User: The target is a universal stress protein from Actinocrinis.

Target sequence: MTYGPAPIVVGVDGTEASMAALHWAAGEAEAHGAPLIAVHVTDPRGRRGAPYAGRGVYVPTEAQALDEEARVERMIAQSGLEHVKRVFDVGVPSQVLVRFAIGARMLVLGHADNHRRREGEGPYQGPALGSIARACVASATCPVVVVPVPARLPAARERRPEPRHVPVVQHSPMVGARMIYPNRRPVPMAHG

Starting minibinder: MRFFSDLEAFEEDLRENFSGERLERLLEIARRADRRGAVFAVAYPNGDFVYFSKNPEYADLLR

Folding the sequences together gives this model.
């Protein structure tokens, strides 16, 4: 049957893993002539404090979302990709992602090693999905692709060739500290 | 829950469970996941949850 403008949806959060997922999804979008939609979900239960807002001040979900949106926009700009549509929403990440992926060609997610253990500590914990990705894989109605960040580094340890020496500029934060509102987390965020 | 590390076997399983444009799209995704090094997970119409990766280390991904 004819293909429609069914998009490729990629979950992004500004991490290296989501950058790898974004590039993978972009390659698929180009190959299929499909729109590419980067979705970021702000989870209010994952909010840290607002350091500059003073003690006891609520950090509004909107302010958290703006901070996270700025980080994601910087990541997308750094990717060099054009034609990336953005969606920013608030809610439970896996639920929002699955909802936006209804009718999509695929949902693309990143995967970094699940809190790798130090060498020699306890049983090997091979690659495992984080709780958000696991929930998406369990409930999406479209195909899900999980893009591993180079998870094979123990097998192919390689020292980077002498990098071009680039000065590192350190800035002290010019803004004050933010406070997470105490006792606003009746149930801890589940990463399951 | 089922895992495949052999692309041809996974493609054959897809053909047994999907048809039409949906099947063609799934086959293309599977081939690209194989070539480009990704894990492909799909919910089958019969309720099975199946995933593919050429890297057998991912066999326990959902455990």
């Amino acid at each position: 049957m004819t293909y429609g403008p069914a998009p490729i949806v990629v979950g992004v959060d500004g991490t290296e893993a989501s950058m790898a997922a974004l590039h993978w999804a972009a390659g698929e979008a180009e190959a299929h002539g499909a729109p590419l939609i980067a979705v970021h979900v702000t989870d209010p239960r994952g909010r840290r404090g607002a350091p500059y807002a003073g003690r006891g001040v609520y950090v509004p979900t909107e302010a958290q979302a703006l901070d996270e949106e700025a980080r994601v926009e910087r990541m997308i700009a750094q990717s060099g990709l054009e034609h990336v549509k953005r969606v920013f929403d608030v809610g439970v990440p896996s639920q929002v992602l699955v909802r936006f992926a209804i009718g999509a060609r695929m949902l693309v997610l990143g995967h970094a090693d699940n809190h790798r253990r130090r060498e020699g500590e306890g049983p090997y914990q091979g690659p495992a999905l984080g709780s958000i990705a696991r929930a998406c894989v369990a409930s999406a109605t479209c195909p899900v692709v999980v893009v591993p960040v180079p998870a094979r580094l123990p097998a192919a340890r390689e020292r980077r060739p002498e990098p071009r020496h680039v000065p590192v500029v350190q800035h002290s934060p010019m803004v004050g500290a933010r406070m997470i509102y105490p006792n606003r987390r009746p149930v801890p965020m589940a990463h399951g | 829950m089922r895992f495949f590390s052999d692309l041809e076997a996974f493609e054959e399983d897809l053909r047994e469970n999907f048809s039409g444009e949906r099947l063609e799209r799934l086959l293309e995704i599977a081939r690209r996941a194989d070539r480009r090094g990704a894990v492909f997970a799909v919910a089958y119409p019969n309720g099975d949850f199946v995933y593919f990766s050429k890297n057998p280390e991912y066999a326990d991904l959902l455990r």

All structures and binding effects here are computed, not measured. Is F40G with L61F a predicted upgrade?

Reply: No, a large downgrade. Binder strand position 40 loses the ring that lay against target P143. In a shifted pose, binder loop position 61 trades target P127, A128 and L129 for H111 and V146. Either mutation could be responsible, and the starting sequence remains the working design.

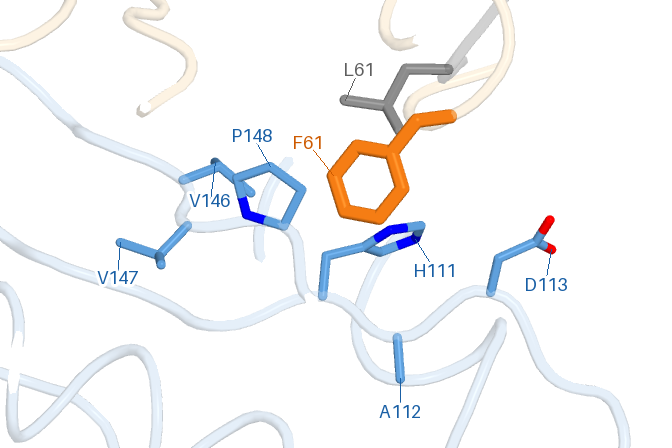
L61F near target H111 and V146, old binder overlaid on the new pose, with the old side chain gray, the new orange and target residues blue. Only one of the repeated predictions is pictured each time, with dashes for its possible hydrogen bonds; a bond that most other predictions lack is treated as absent in the text.

User: Classify the predicted effect of A43P with E57K on affinity: enhancing, neutral or detrimental?

Reply: Enhancing, so this becomes the working design. Binder strand position 43 had no lasting contact, but proline's ring rests on target C142. Loop position 57 only brushes the target before and after. The pose also shifts, costing binder R36 its polar contacts, so the gain is hard to assign.

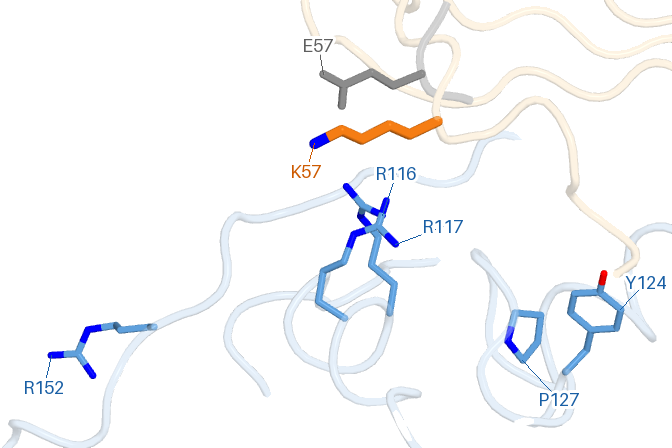
E57K near target Y124 and P127.

User: Would F40L with R63Q tighten or loosen the modelled grip?

Reply: Tighten it, and both carry forward. Their own contacts don't explain why: L40 only grazes target P143 and V145, where phenylalanine packed, and terminal Q63 loses a faint touch on P127. The benefit may be indirect, as binder R36 regains its hydrogen bond to target W24's backbone and salt bridge to target E28.

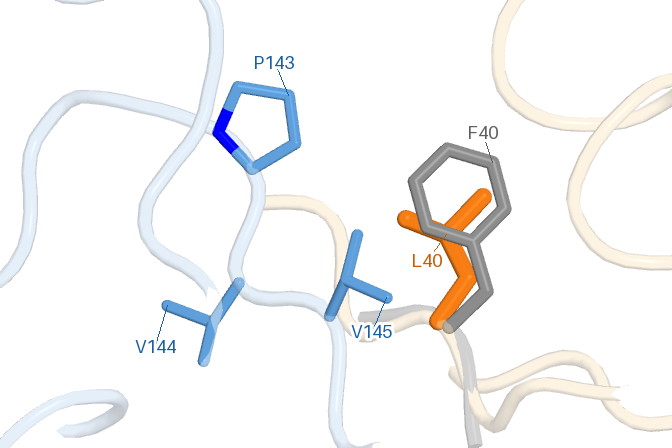
F40L beside target P143, V144 and V145.

User: Does E24D with L40S reduce predicted affinity?

Reply: Yes, it does. Binder helix position 24 stays clear of the target either way. Serine at 40 keeps just a trace of leucine's light contact with target P143 to V145. Since glycine also appeared in a poorer design, this spot may prefer a sizeable nonpolar side chain.

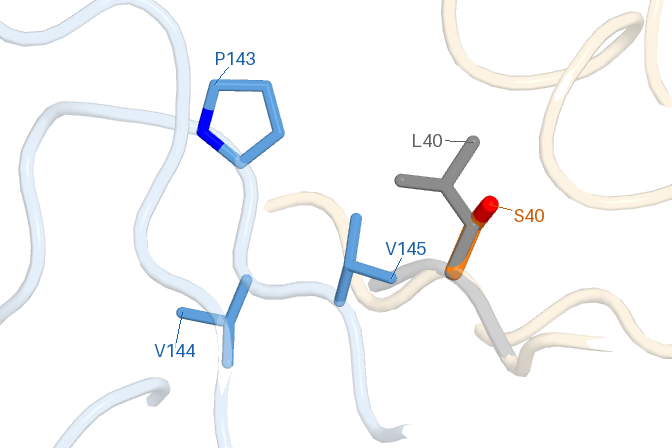
L40S beside target P143, V144 and V145.

User: Is P43A with K57E an expected upgrade?

Reply: No, a downgrade. Binder position 43 leaves target C142 and merely skims V137, while 57 loses its slight contact with target D113, an acid likely to favor lysine. This reversal supports keeping P43 and K57, without separating their contributions.

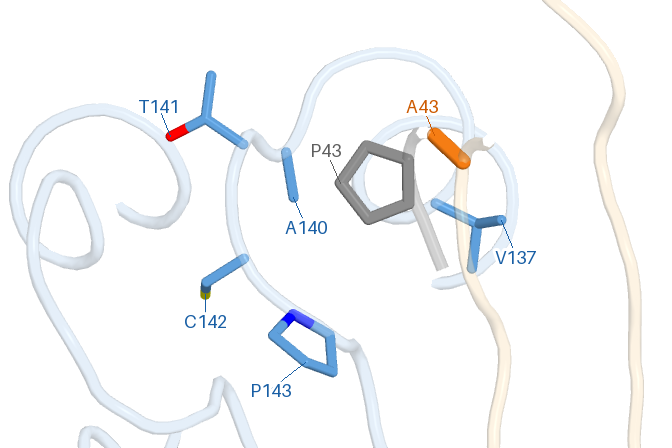
P43A near target V137 and C142.

User: How would you classify A38I with Y58D for predicted affinity?

Reply: Strongly detrimental, with no reliable pose to inspect. In the working design, binder loop residues A38 and Y58 lie against target W24 and P148. Isoleucine might crowd the tryptophan, or aspartate might poorly replace an aromatic ring.

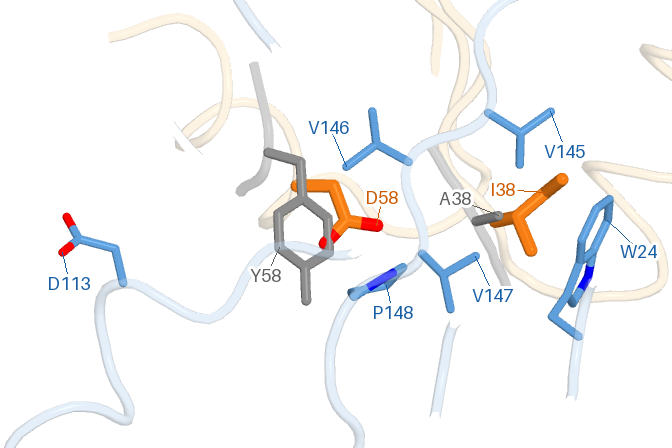
A38I and Y58D with target W24, D113 and P148.

User: Would I29M with L62N tighten or loosen the predicted hold?

Reply: Neither, likely, so the working design stands. On the binder's second helix, methionine covers target M106 and P143 as isoleucine did, suggesting either hydrophobic shape fits. Binder loop residue L62 only grazed target A133 and R134, so asparagine has little contact to lose.

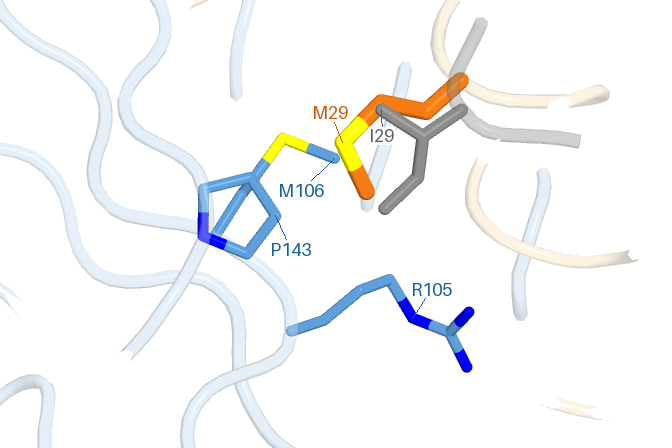
I29M beside target M106 and P143.

User: Does R32K with L62Y lower the computed affinity?

Reply: Yes, sharply. Binder K32 keeps the salt bridge to target E28 and adds a hydrogen bond to W24's backbone, while Y62 reaches target V137. However, binder R36 loses its bonds to that same acid and backbone, so lysine may be displacing a more useful partner.

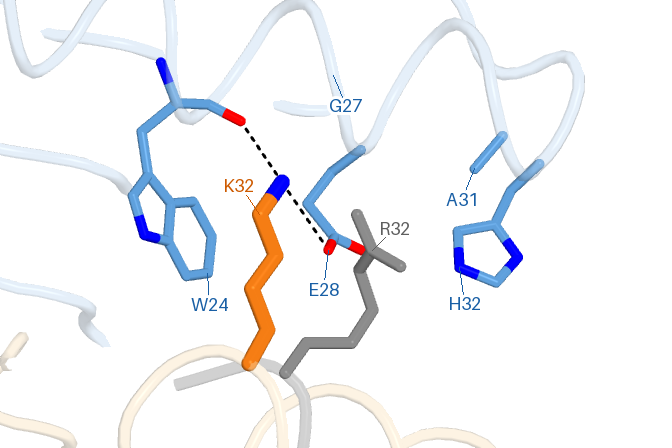
R32K near target W24 and E28.

User: Is E28Q with F49Y an upgrade in the predictions?

Reply: No, a downgrade. Binder helix position 28 mostly withdraws from target H32. On the binder's third strand, Y49 retains target V137 and adds hydrogen bonds to the backbone of V137, A138 and A140. These may not repay the cost of stripping water from a hydroxyl, or the lost histidine contact may dominate.

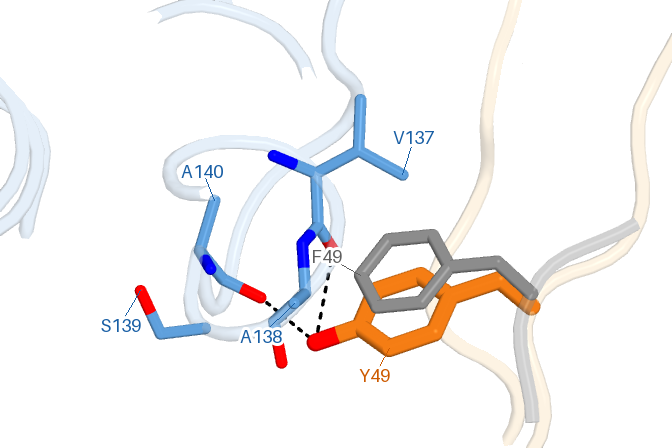
F49Y beside target V137, A138 and A140.

User: Is R32E with R36F predicted to be enhancing, neutral or detrimental?

Reply: Very detrimental. Both binder arginines formed salt bridges with target E28. Now E32 sets a negative charge beside that acid, and F36 touches target W24 but cannot hydrogen-bond to its backbone. Lost attraction and added repulsion probably combine.

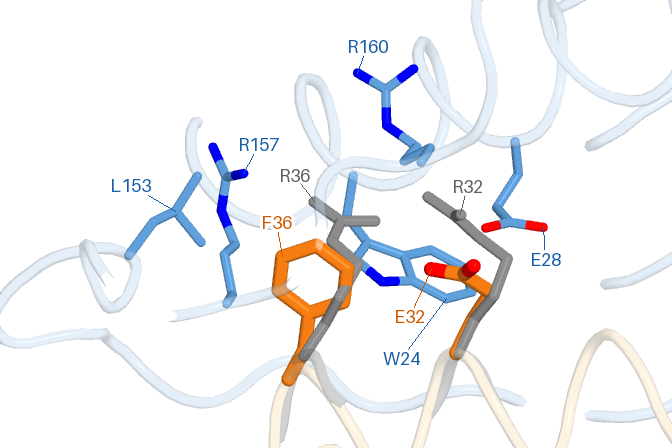
R32E and R36F near target W24 and E28, old binder overlaid on the new pose.

User: Would L61N with L62R tighten or loosen the expected grip?

Reply: Loosen it greatly. Binder L61 rested on target H111 and L62 brushed A133 and R134, but neither polar replacement holds a contact. Since the earlier pair containing L62N changed little, losing L61 is a plausible cause, though R62 could contribute.

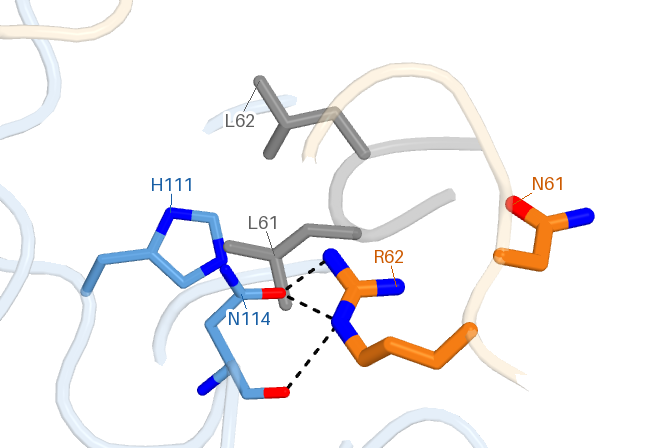
L61N and L62R near target H111 and N114, old binder overlaid on the new pose.

User: Does V39I with F49L reduce modelled affinity?

Reply: No, it raises it, and both join the working design. Binder strand residue I39 keeps the backbone hydrogen bond to target V146, and its longer side chain now packs there too. L49 retains target V137, while binder L62 settles against L129 and V137. A closer hydrophobic fit may explain the pair's gain.

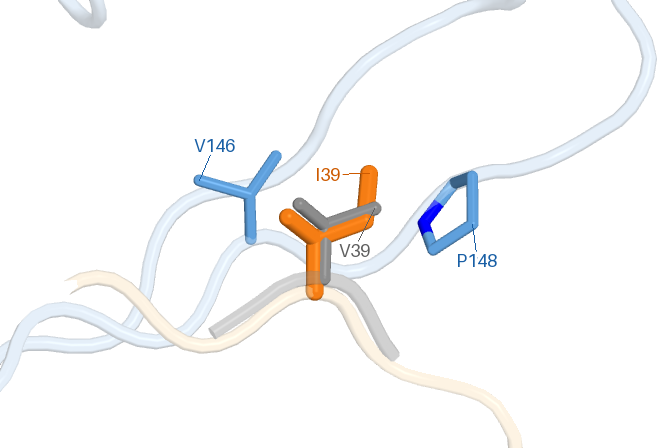
V39I beside target V146 and P148.

User: Is R32A with L61F a computed upgrade?

Reply: No, more of a sidegrade, and it isn't kept. Binder A32 gives up the salt bridge to target E28 and touches W24, suggesting that bridge is dispensable. F61 keeps target H111 and L129 but loses A128. Phenylalanine seems tolerable here, casting suspicion on F40G in the first step.

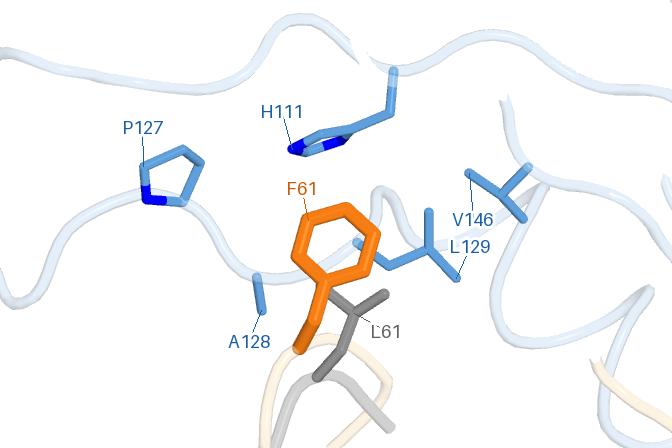
L61F near target H111, A128 and L129.

User: How does R25E with L61D classify for predicted affinity?

Reply: Detrimental, despite new salt bridges. Binder helix position 25 turns repulsion with target R105 into attraction, and D61 pairs with target R134 and hydrogen-bonds to L129's backbone. But 61 stops packing on target H111 and L129, and binder R36 loses its polar contacts, which may outweigh those gains.

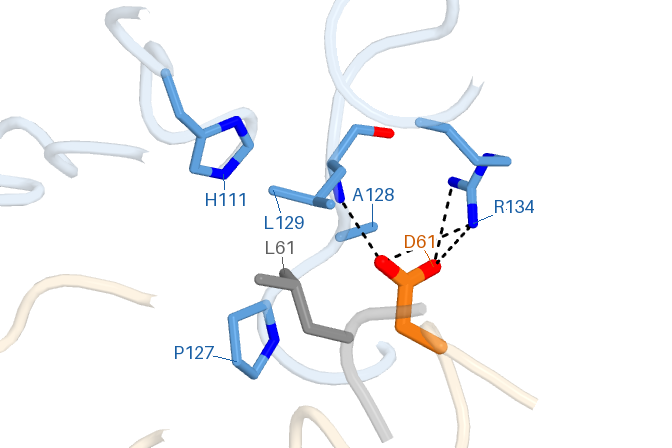
L61D near target H111, L129 and R134.

User: Would A38W with L49I tighten or loosen the computed grip?

Reply: Loosen it considerably. Binder W38 reaches beyond target W24 to V145 and V147, and I49 adds target A138 to V137. Yet binder R36 again loses its bonds to target W24 and E28. Bulk at 38 may disturb this corner, which would also fit the result with A38I.

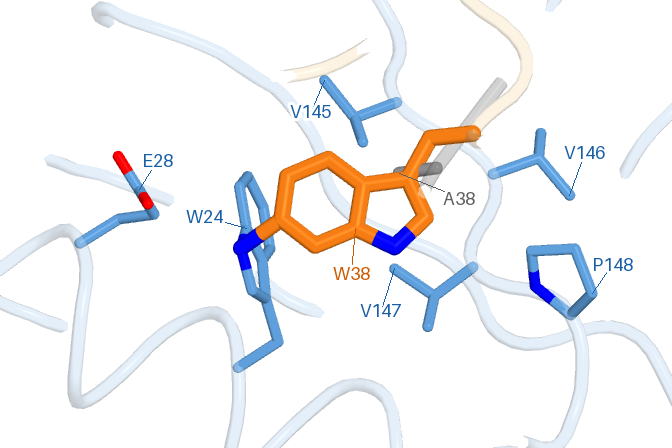
A38W near target W24, V145 and V147.

User: Does K57E with L61F weaken predicted binding?

Reply: Yes, greatly. Binder K57 had a salt bridge to target D113; glutamate instead lies against P127, and binder Y58 loses its hydrogen bond to D113. F61 leaves target H111 and picks up P127 and R134. As L61F was tolerated alongside R32A, the charge reversal is the likelier cause.

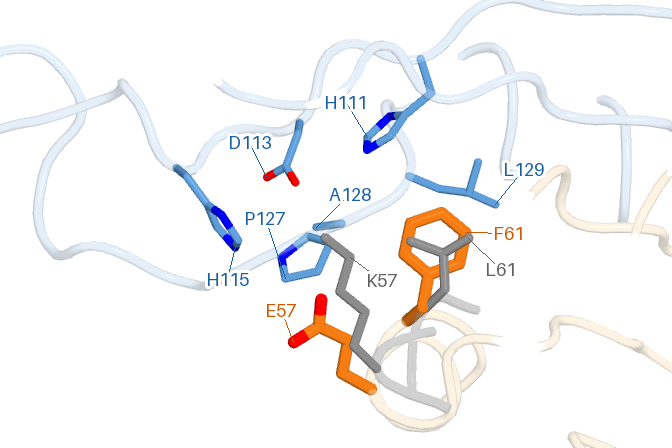
K57E and L61F near target H111, D113 and P127.

User: Is I29E with R32E a modelled upgrade?

Reply: No, a severe downgrade, and the new pose is too uncertain to interpret. Binder I29 covered target M106 and P143, and R32 paired with target E28. Glutamates probably suit neither the hydrophobic patch nor the acid.

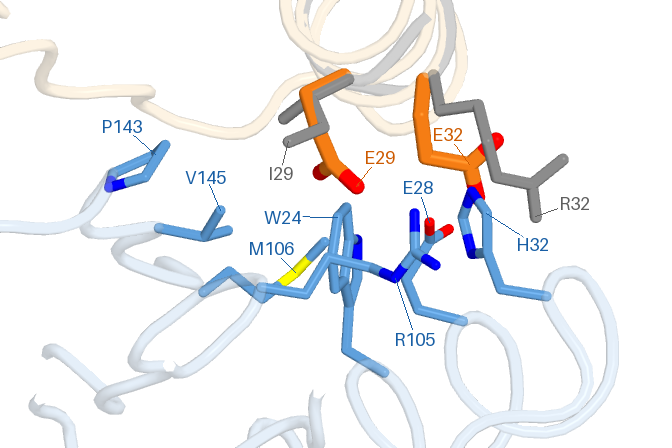
I29E and R32E near target E28, M106 and P143, variant overlaid on the earlier pose.

User: What is the predicted class for R32P with A41I?

Reply: Neutral, so it isn't kept. Binder P32 still touches target E28, without a salt bridge. Strand residue I41 retains alanine's packing on target V137 and backbone hydrogen bond to V144, while binder P43 loses target T141 and C142. The extra bulk brings no evident benefit.

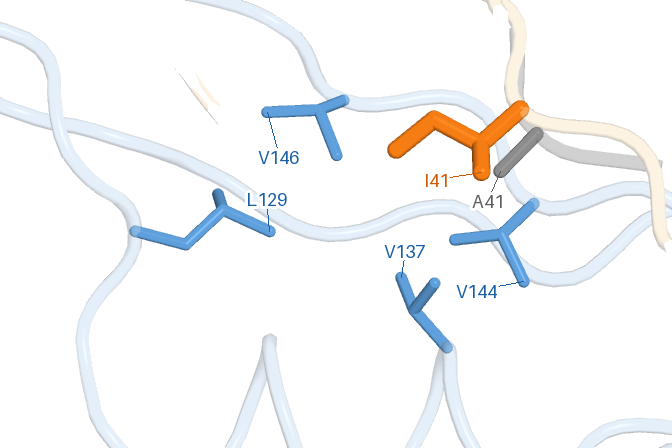
A41I beside target V137 and V144.

User: Which design comes out best, and what does this target want?

Reply: The working design, with V39I, F40L, A43P, F49L, E57K and R63Q, has a confidently modelled interface and is predicted to bind far better than the start.

Final sequence: MRFFSDLEAFEEDLRENFSGERLERLLEIARRADRRGAILAVPYPNGDLVYFSKNPKYADLLQ

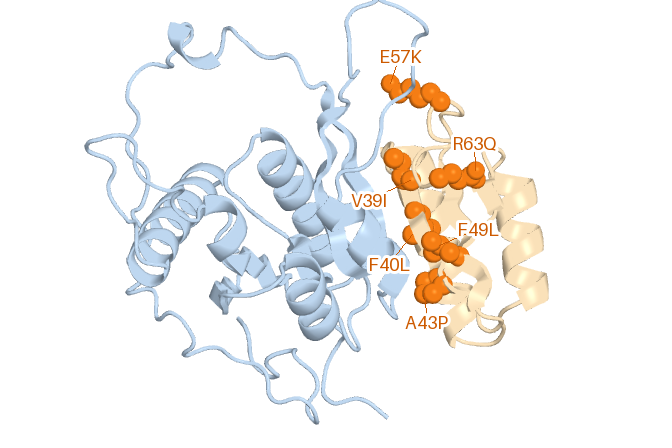
The final complex, target pale blue and binder pale orange, with changed side chains as orange spheres.

The predictions favor a binder strand whose positions 39 and 41 pair with the backbone of target V146 and V144. Around it, they favor nonpolar side chains: I39 on target V146, P43 on T141 and C142, L49 on V137, isoleucine or methionine at 29 on M106 and P143, and leucines at 61 and 62 around L129.

They also favor binder R36 bridging target W24 and E28, a small residue at 38, and binder K57 and Y58 facing target D113. Position 32 appears to manage without a positive charge.

Because mutations came in pairs, individual preferences remain inferences. The predictions argue against acids at binder 32 or 57, polar residues at 61, glycine or serine at 40, and bulk at 38. Extra hydrogen bonds or salt bridges are no assurance of a predicted gain when existing contacts give way.